The target is Rap1a immunity protein domain-containing protein, from Pseudomonadota.

Target sequence: MVLFATPTAADHMYVDTETLSGWCEPYKVGDPGPGPLCAGYINGVADILAHGVPLHAQWACIPHTVSLNELRNLIFLQLDLVVNELDQDSSGGHKNAHIWVAEVLAGAYPCFPPNGE

Starting nanobody, numbered sequentially along its chain: QVQLVESGGGLVQPGGSLRLSCAASRSTLSNYNMGWYRQAPGKERESVASHTVVGVTNYADSVKGRFTISRDNAKNTVYLQMNSLKPEDTAVYYCTTYLTPSSKTSWGQGTQVTVSS

Structure prediction before any mutation:
């Protein structure tokens, strides 16, 4: 697999990390504003990964005891870092939000099969 | 960008113990996944231990039961306690941080551990 994905004419990005951050900012401080968009987006990605379906080759092994609220709080912490880094980074502004969320969850809850990856 | 400084390496007899430290600056460790890697002469770099942002730990089979990774967020430091050291553990040990599996990894300069009778 090549290290760089080349976009095709059918390649779409409906929600990037900046958009997701904008939805999540009011929710983080208890504001009911666009909170349902933030929560729903994160919950959807988490649900797919928790059922063992990878996203963009990201696998996460999330224990059954971990709540959606815990997963959302993790995403909130990491969003602030990524948005600030993208503002400082020369390589590109926006990441696909669902891929980025999957990468965060896979990094925090990696899969360790007994005989391999 | 996170700056990492390793310490605690040295020469030790088989069966001995060492505690490696990795102090971070320019950012708080609590937001990062942390890892220890090692590289012996003529060998590829290998993962030794990891401690994710949510506290999930993993160890290479060769060190499981002998090494313990931990972090102290108040001191912004991650540790690797190495017990029952073997000559096979001789390597340069590197501390790392990352936000996601695909993001740029920050590395320290490394600290030499030598296990010799």

Every structure and binding effect described here is computed, and none is measured.

Does the binder edit P101->F, in CDR3, send predicted binding up, down or flat? Flat, so the starting design remains the incumbent. The proline rests against target E103 and G107. Phenylalanine reaches target Q78, V82, W100 and V104, and its backbone hydrogen-bonds to target K95. Nearby, binder T100 trades target E103 for G107, while binder V53 meets target A108. The ring finds hydrophobic company, but the exchange brings no clear gain.

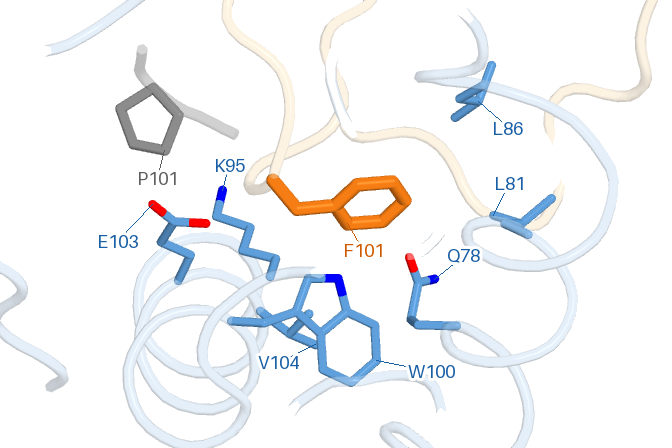
P101->F near target Q78, W100 and V104, with the old binder laid onto the new pose, the old side chain gray, the new one orange and target residues blue. Dashes in these pictures mark polar contacts in a single prediction; a bond that most other predictions lack is treated as absent in the text.

Which is predicted to bind more strongly, the incumbent or a variant with V54->Y in CDR2? The incumbent, by a wide margin. Valine nestles against target L74, A108 and Y109, whereas the tyrosine variant cannot be placed reliably. A large ring probably overfills a spot suited to a compact side chain.

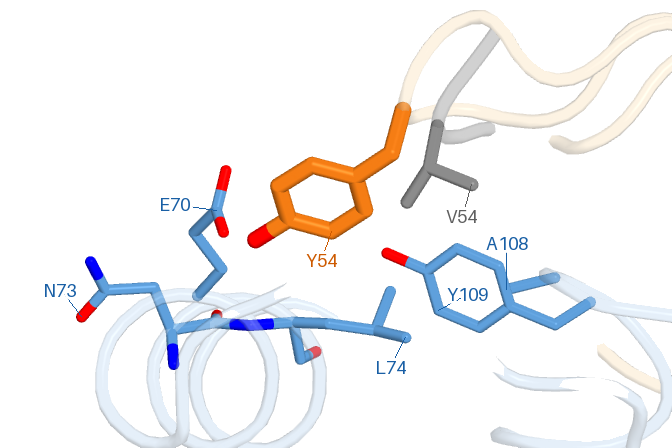
V54->Y with target L74, A108 and Y109.

What does S30->Q, in CDR1, mean for predicted binding? It enhances it, and this variant becomes the incumbent. Neither serine nor glutamine holds a lasting contact with the target, although binder V53 now leans on target A108. The effect may be indirect, and the contacts do little to explain it.

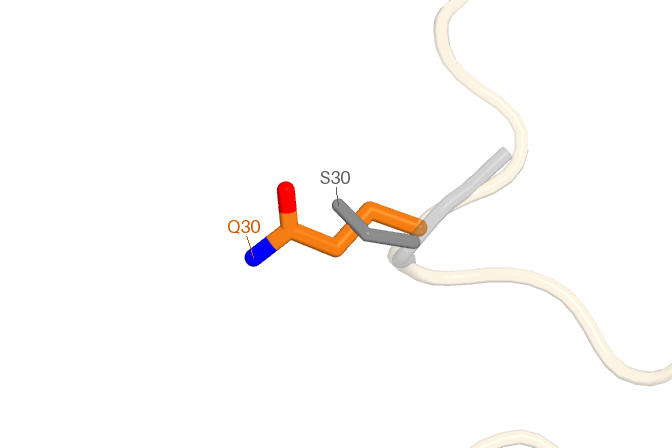
S30->Q, with no target residue close enough to be drawn.

Would V53->F, in CDR2, be worth keeping? No, predicted binding declines. Valine touches target L74 and A108, and phenylalanine retains both while adding Q78. Extra contact need not mean a better fit: the ring may sit awkwardly against these helical residues, though no lost contact confirms that.

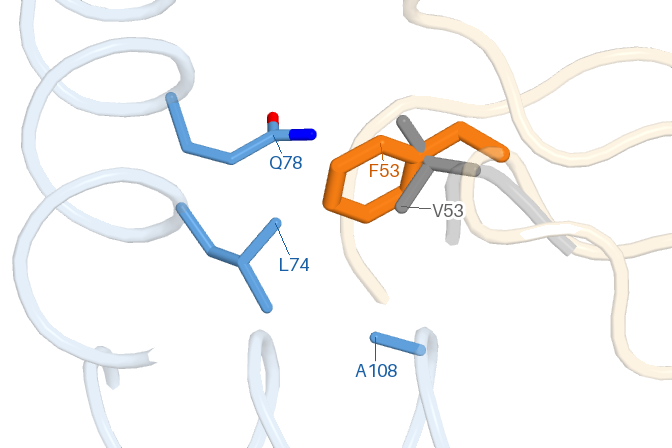
V53->F with target L74, Q78 and A108.

Should the CDR2 variant V56->I bind worse than the incumbent? No, it is expected to bind about the same, and valine stays. Valine only grazes target A108, Y109, P110 and F112, while isoleucine settles against Y109. Either branched hydrophobic side chain seems adequate beside this loop.

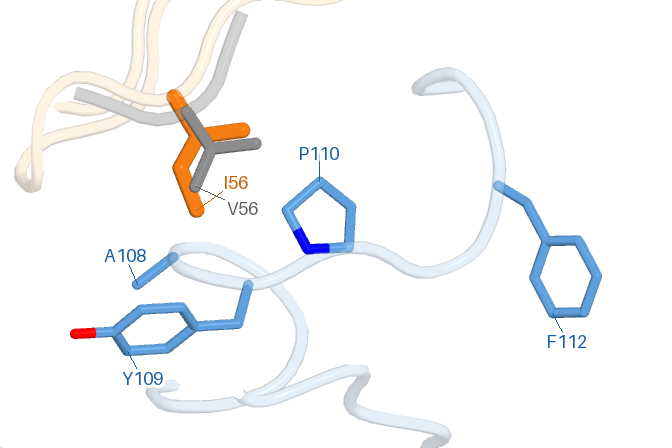
V56->I with target A108, Y109, P110 and F112.

Does P101->R make the modelled complex less stable? Yes, and it is dropped. Proline's contacts with target E103 and G107 give way to a faint brush with P110 and F112, and binder N31 loses target L81. Arginine forms no salt bridge with target E103. A long, charged side chain apparently cannot use the nonpolar surface that phenylalanine reached.

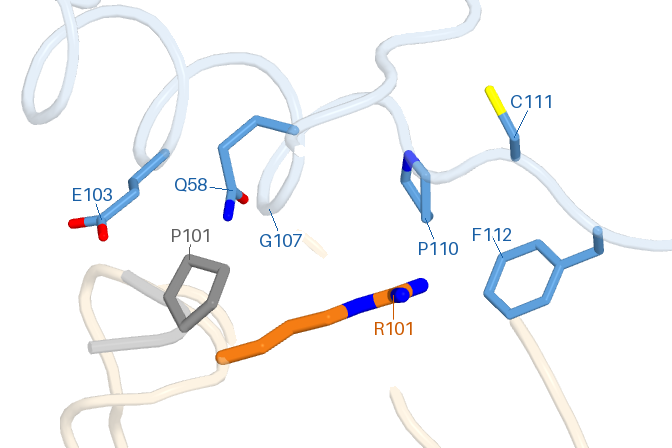
P101->R with target E103, G107, P110 and F112.

With N31->Y in CDR1, is predicted binding up, down or flat? Up, and the edit joins Q30 in the incumbent. Asparagine lies against target L77 and L81, with a backbone hydrogen bond to Q78. Tyrosine preserves all this and extends to target L86, while binder Q30 comes to rest on target L77. The broad ring plausibly covers these leucines better than a small polar amide does.

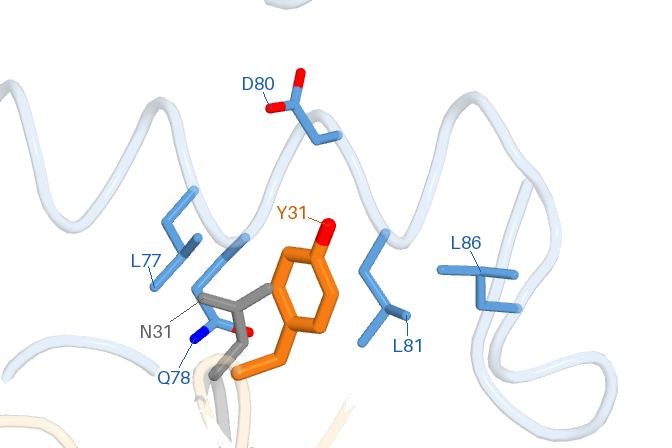
N31->Y with target L77, Q78, D80, L81 and L86.

How does a variant with both V54->P and P101->F rank against the incumbent? It is predicted to bind more strongly, and both edits are carried forward. Binder P54 keeps valine's contacts with target A108 and Y109 but releases L74. Binder 101 moves from target E103, A106 and G107 to L81, V82, W100, E103 and V104, a largely hydrophobic patch that suits an aromatic ring.

The surrounding contacts also change. Binder N33 gains a hydrogen bond to the backbone of target G107, and binder T100 gains one to target Q78 while shifting from E103 to G107. Binder S102 loses its hydrogen bond to target E103, and binder V53 leaves target A108. Since P101->F alone was neutral in an earlier background and V54->P is not tested alone, neither can take sole credit.

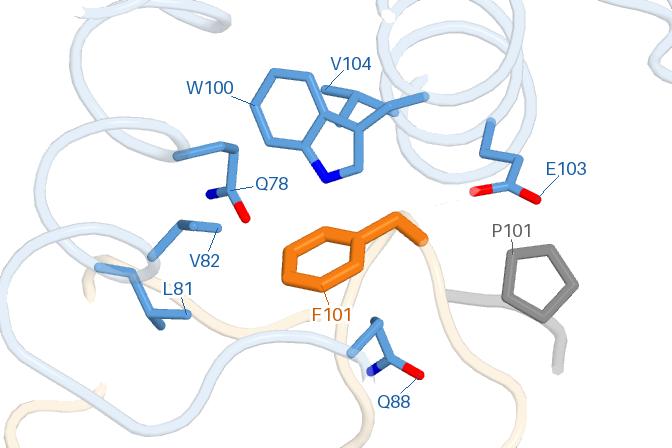
P101->F near target L81, V82, W100 and V104, with the old binder laid onto the new pose.

What is the predicted consequence of combining T57->I in CDR2 with T105->L in CDR3? Binding is essentially unaltered, and neither edit is kept. Neither position engages the target consistently before or after, though binder F101 loses its contact with target L81. The added hydrophobic groups seem to have nothing to bury against.

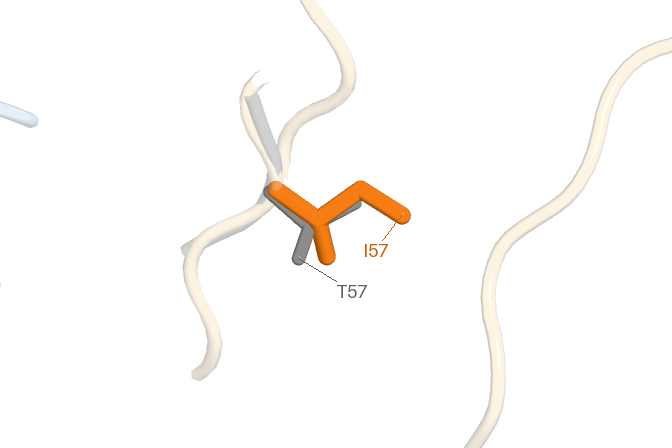
T57->I, with no target residue near enough to be shown.

Is T57->I worth adopting by itself? Not especially, as predicted binding barely changes and the incumbent stands. Isoleucine, like threonine, finds no regular partner on the target. This suggests that the previous step was not hiding a gain from one edit behind a loss from the other.

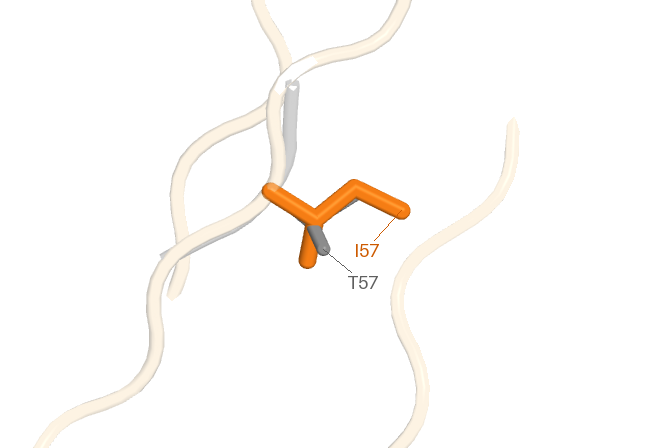
T57->I alone, again with no target residue within drawing range.

Is the CDR2 variant T52->Q expected to bind worse than the incumbent? Yes, far worse. Threonine hydrogen-bonds to the backbone of target A108 and fits against A108 and P110. With glutamine, no dependable binding pose emerges. Glutamine can also form hydrogen bonds, but it is probably too long to do so where the target's helix gives way to a loop.

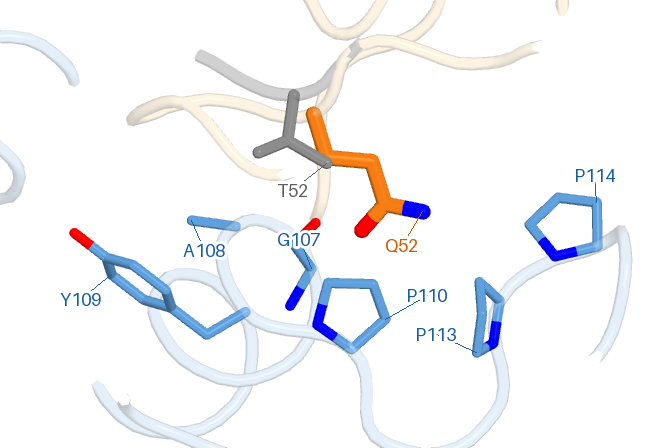
T52->Q laid onto the earlier design's pose, with target G107, A108, Y109 and P110.

Do Y59->F in CDR2 and S102->G in CDR3 together make the association less stable? Yes, in the prediction they do, so both are set aside. Binder Y59 skims target N115 and E117, and phenylalanine loses even that. Binder S102 has no settled contact, while glycine just brushes target E103. Losing the tyrosine hydroxyl or loosening CDR3 could be responsible, but such faint contacts cannot decide the matter.

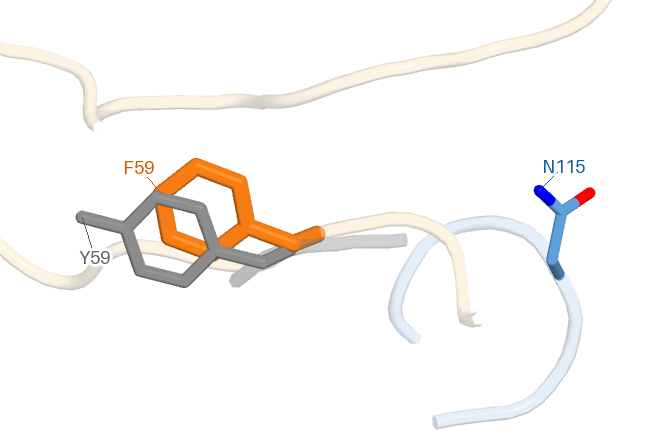
Y59->F with target N115.

Does pairing Y31->H with the CDR3 edit Y98->R move predicted binding up, down or leave it flat? Down, and steeply. In the incumbent, binder Y31 covers target L77 and L81 and hydrogen-bonds to D80, with its backbone bonded to Q78. Histidine retains the leucine contacts and the Q78 bond, but swaps the D80 bond for one to the backbone of L77. Arginine gives up binder Y98's light touch on target P114. The smaller, more polar ring at 31 may contribute, but either edit could cause the loss.

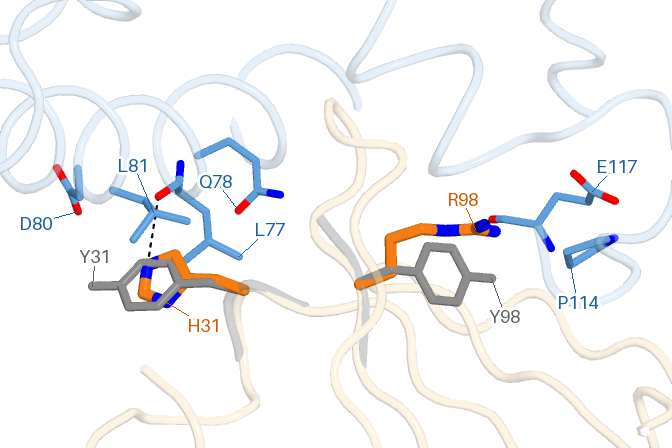
Y31->H and Y98->R with target L77, Q78, D80, L81 and P114.

Which should bind more strongly, the incumbent or a variant carrying Y31->K and S102->R? The incumbent is predicted to be much stronger. Lysine keeps target L81 and the backbone bond to Q78 and forms salt bridges with D80 and E85, but it loses L77. Binder R102 reaches target S90, where serine had no regular partner.

The pose shifts as well: binder Q30 leaves target L77, binder F101 exchanges target L81 for L86, and binder Y37 meets target E117. The salt bridges apparently fail to repay the disturbed packing on the leucines, although the blame cannot be divided between the edits.

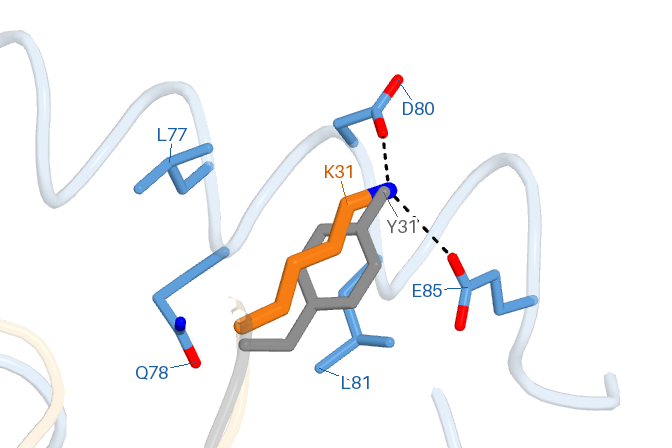
Y31->K with target L77, D80, L81 and E85.

What happens to predicted binding with Q30->S and Y31->N together? It falls sharply. Binder Q30 and Y31 normally cover target L77, with Y31 also engaging Q78, D80 and L81. Restoring the original residues leaves the pose uncertain, so no new contacts can be trusted. The result agrees with the earlier gains at these positions and suggests that P54 and F101 depend on this CDR1 support.

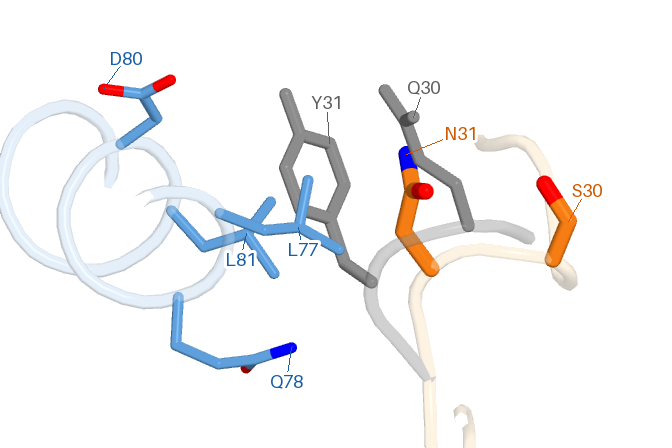
Q30->S and Y31->N with target L77, Q78, D80 and L81.

Would L99->V, in CDR3, deserve a place in the design? No, predicted binding weakens. Leucine sits against target L81, whereas the shorter valine scarcely reaches Q78 and L81. Hydrogen bonds disappear between binder Y31 and target D80, binder N33 and the target G107 backbone, and binder T100 and target Q78. In return, Y31 touches target E85 and T100 bonds to the target E103 backbone. Leucine's fit seems to help hold its neighbours in position.

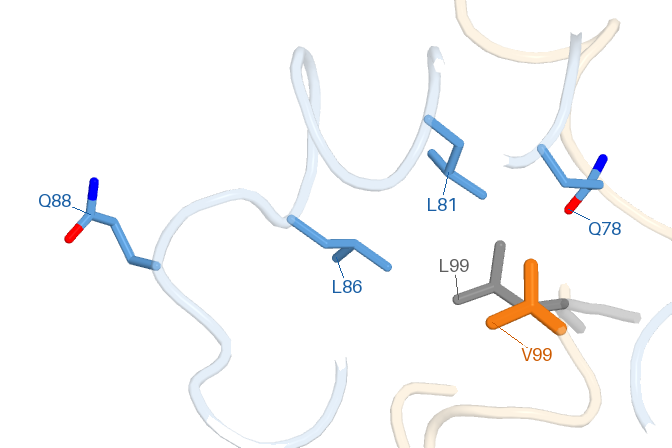
L99->V with target Q78, L81 and L86.

Should N58->R, in CDR2, bind worse than the incumbent? No, the prediction is about the same, and asparagine stays. Asparagine lies along target P113 and makes a backbone hydrogen bond to N115. Arginine keeps P113 and adds F112 but loses that bond. The trade appears even, suggesting some tolerance along this target loop.

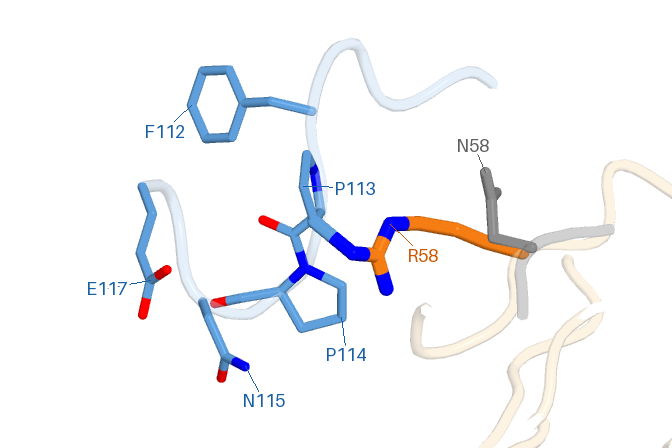
N58->R with target F112, P113 and N115.

Does P54->L destabilise the predicted association? Yes, severely. Proline tucks against target A108 and Y109, while the leucine variant has no convincing placement. Valine and proline are both accommodated here, but leucine and tyrosine are not. Hydrophobicity alone therefore seems insufficient, and the side chain probably has to stay compact.

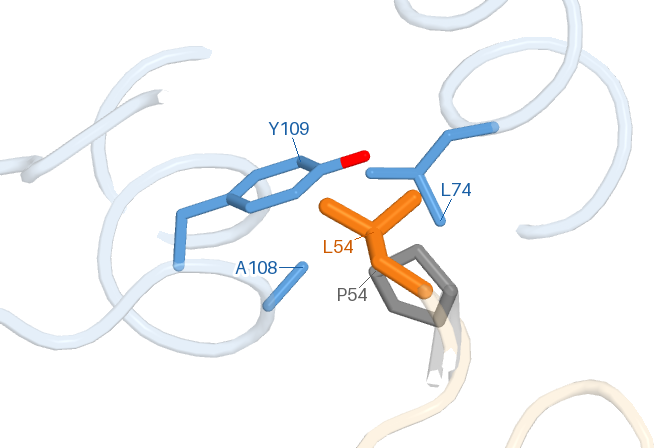
P54->L laid onto the earlier design's pose, with target L74, A108 and Y109.

Is predicted binding up, down or flat after L99->Y? Far down. Leucine's contact with target L81 vanishes, and tyrosine finds no stable replacement. Binder Y31 loses its bond to target D80, and binder T100 loses both its bond to target Q78 and its contact with V104. Binder S47 and Y98 gain contacts with target N115 and P114, respectively, without making up the loss. With valine also worse, the position seems to need leucine's particular reach and shape.

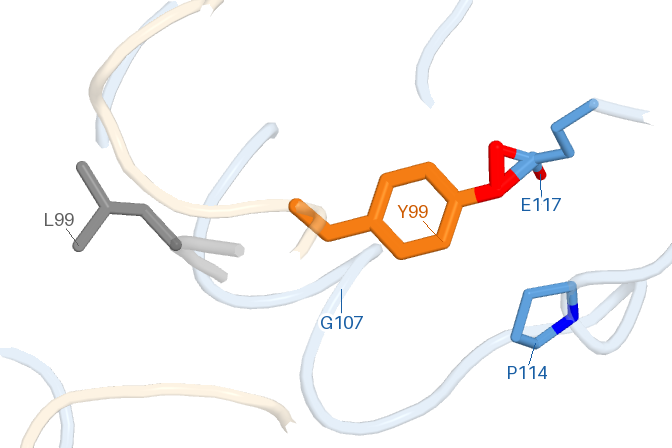
L99->Y near target G107, P114 and E117, with the old binder laid onto the new pose.

The best design overall carries S30->Q, N31->Y, V54->P and P101->F. It is predicted to bind far better than the starting nanobody, and its interface is modelled with confidence.

Final sequence: QVQLVESGGGLVQPGGSLRLSCAASRSTLQYYNMGWYRQAPGKERESVASHTVPGVTNYADSVKGRFTISRDNAKNTVYLQMNSLKPEDTAVYYCTTYLTFSSKTSWGQGTQVTVSS

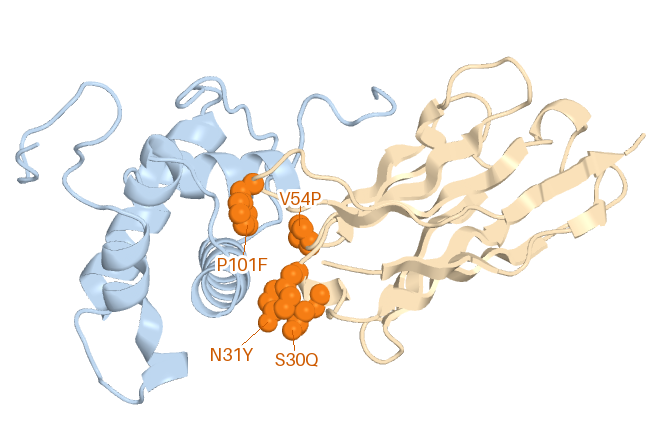
The whole final complex, with the target pale blue, the binder pale orange and the side chains that differ from the start shown as orange spheres.

What, then, does this target want from a binder? The predictions favor well-fitted coverage of the helical surface formed by target L77, L81, V82, W100 and V104. In CDR1, that means glutamine at 30 beside target L77, and tyrosine at 31 to cover the leucines and hydrogen-bond to target D80. In CDR3, it means leucine at 99 against target L81, threonine at 100 bonding to target Q78, and phenylalanine at 101, whose gain appears only in a design that also has Q30, Y31 and P54.

Around target L74, A108 and Y109, the predictions favor compact CDR2 side chains: threonine at 52 for its bond to the target backbone, valine at 53 and proline at 54. Binder N33 and framework S47 add hydrogen bonds to target G107 and N115, though neither is tested by an edit. Binder positions 56, 57, 58 and 105 tolerate the edits tried without benefiting from them.

The predictions argue against extra bulk at binder 52, 53 and 54, valine or tyrosine at 99, and arginine at 101, and every variant that gives up Y31 fares much worse, though always with a second edit present. New contacts, even salt bridges, are no assurance of stronger predicted binding when the existing fit is disturbed.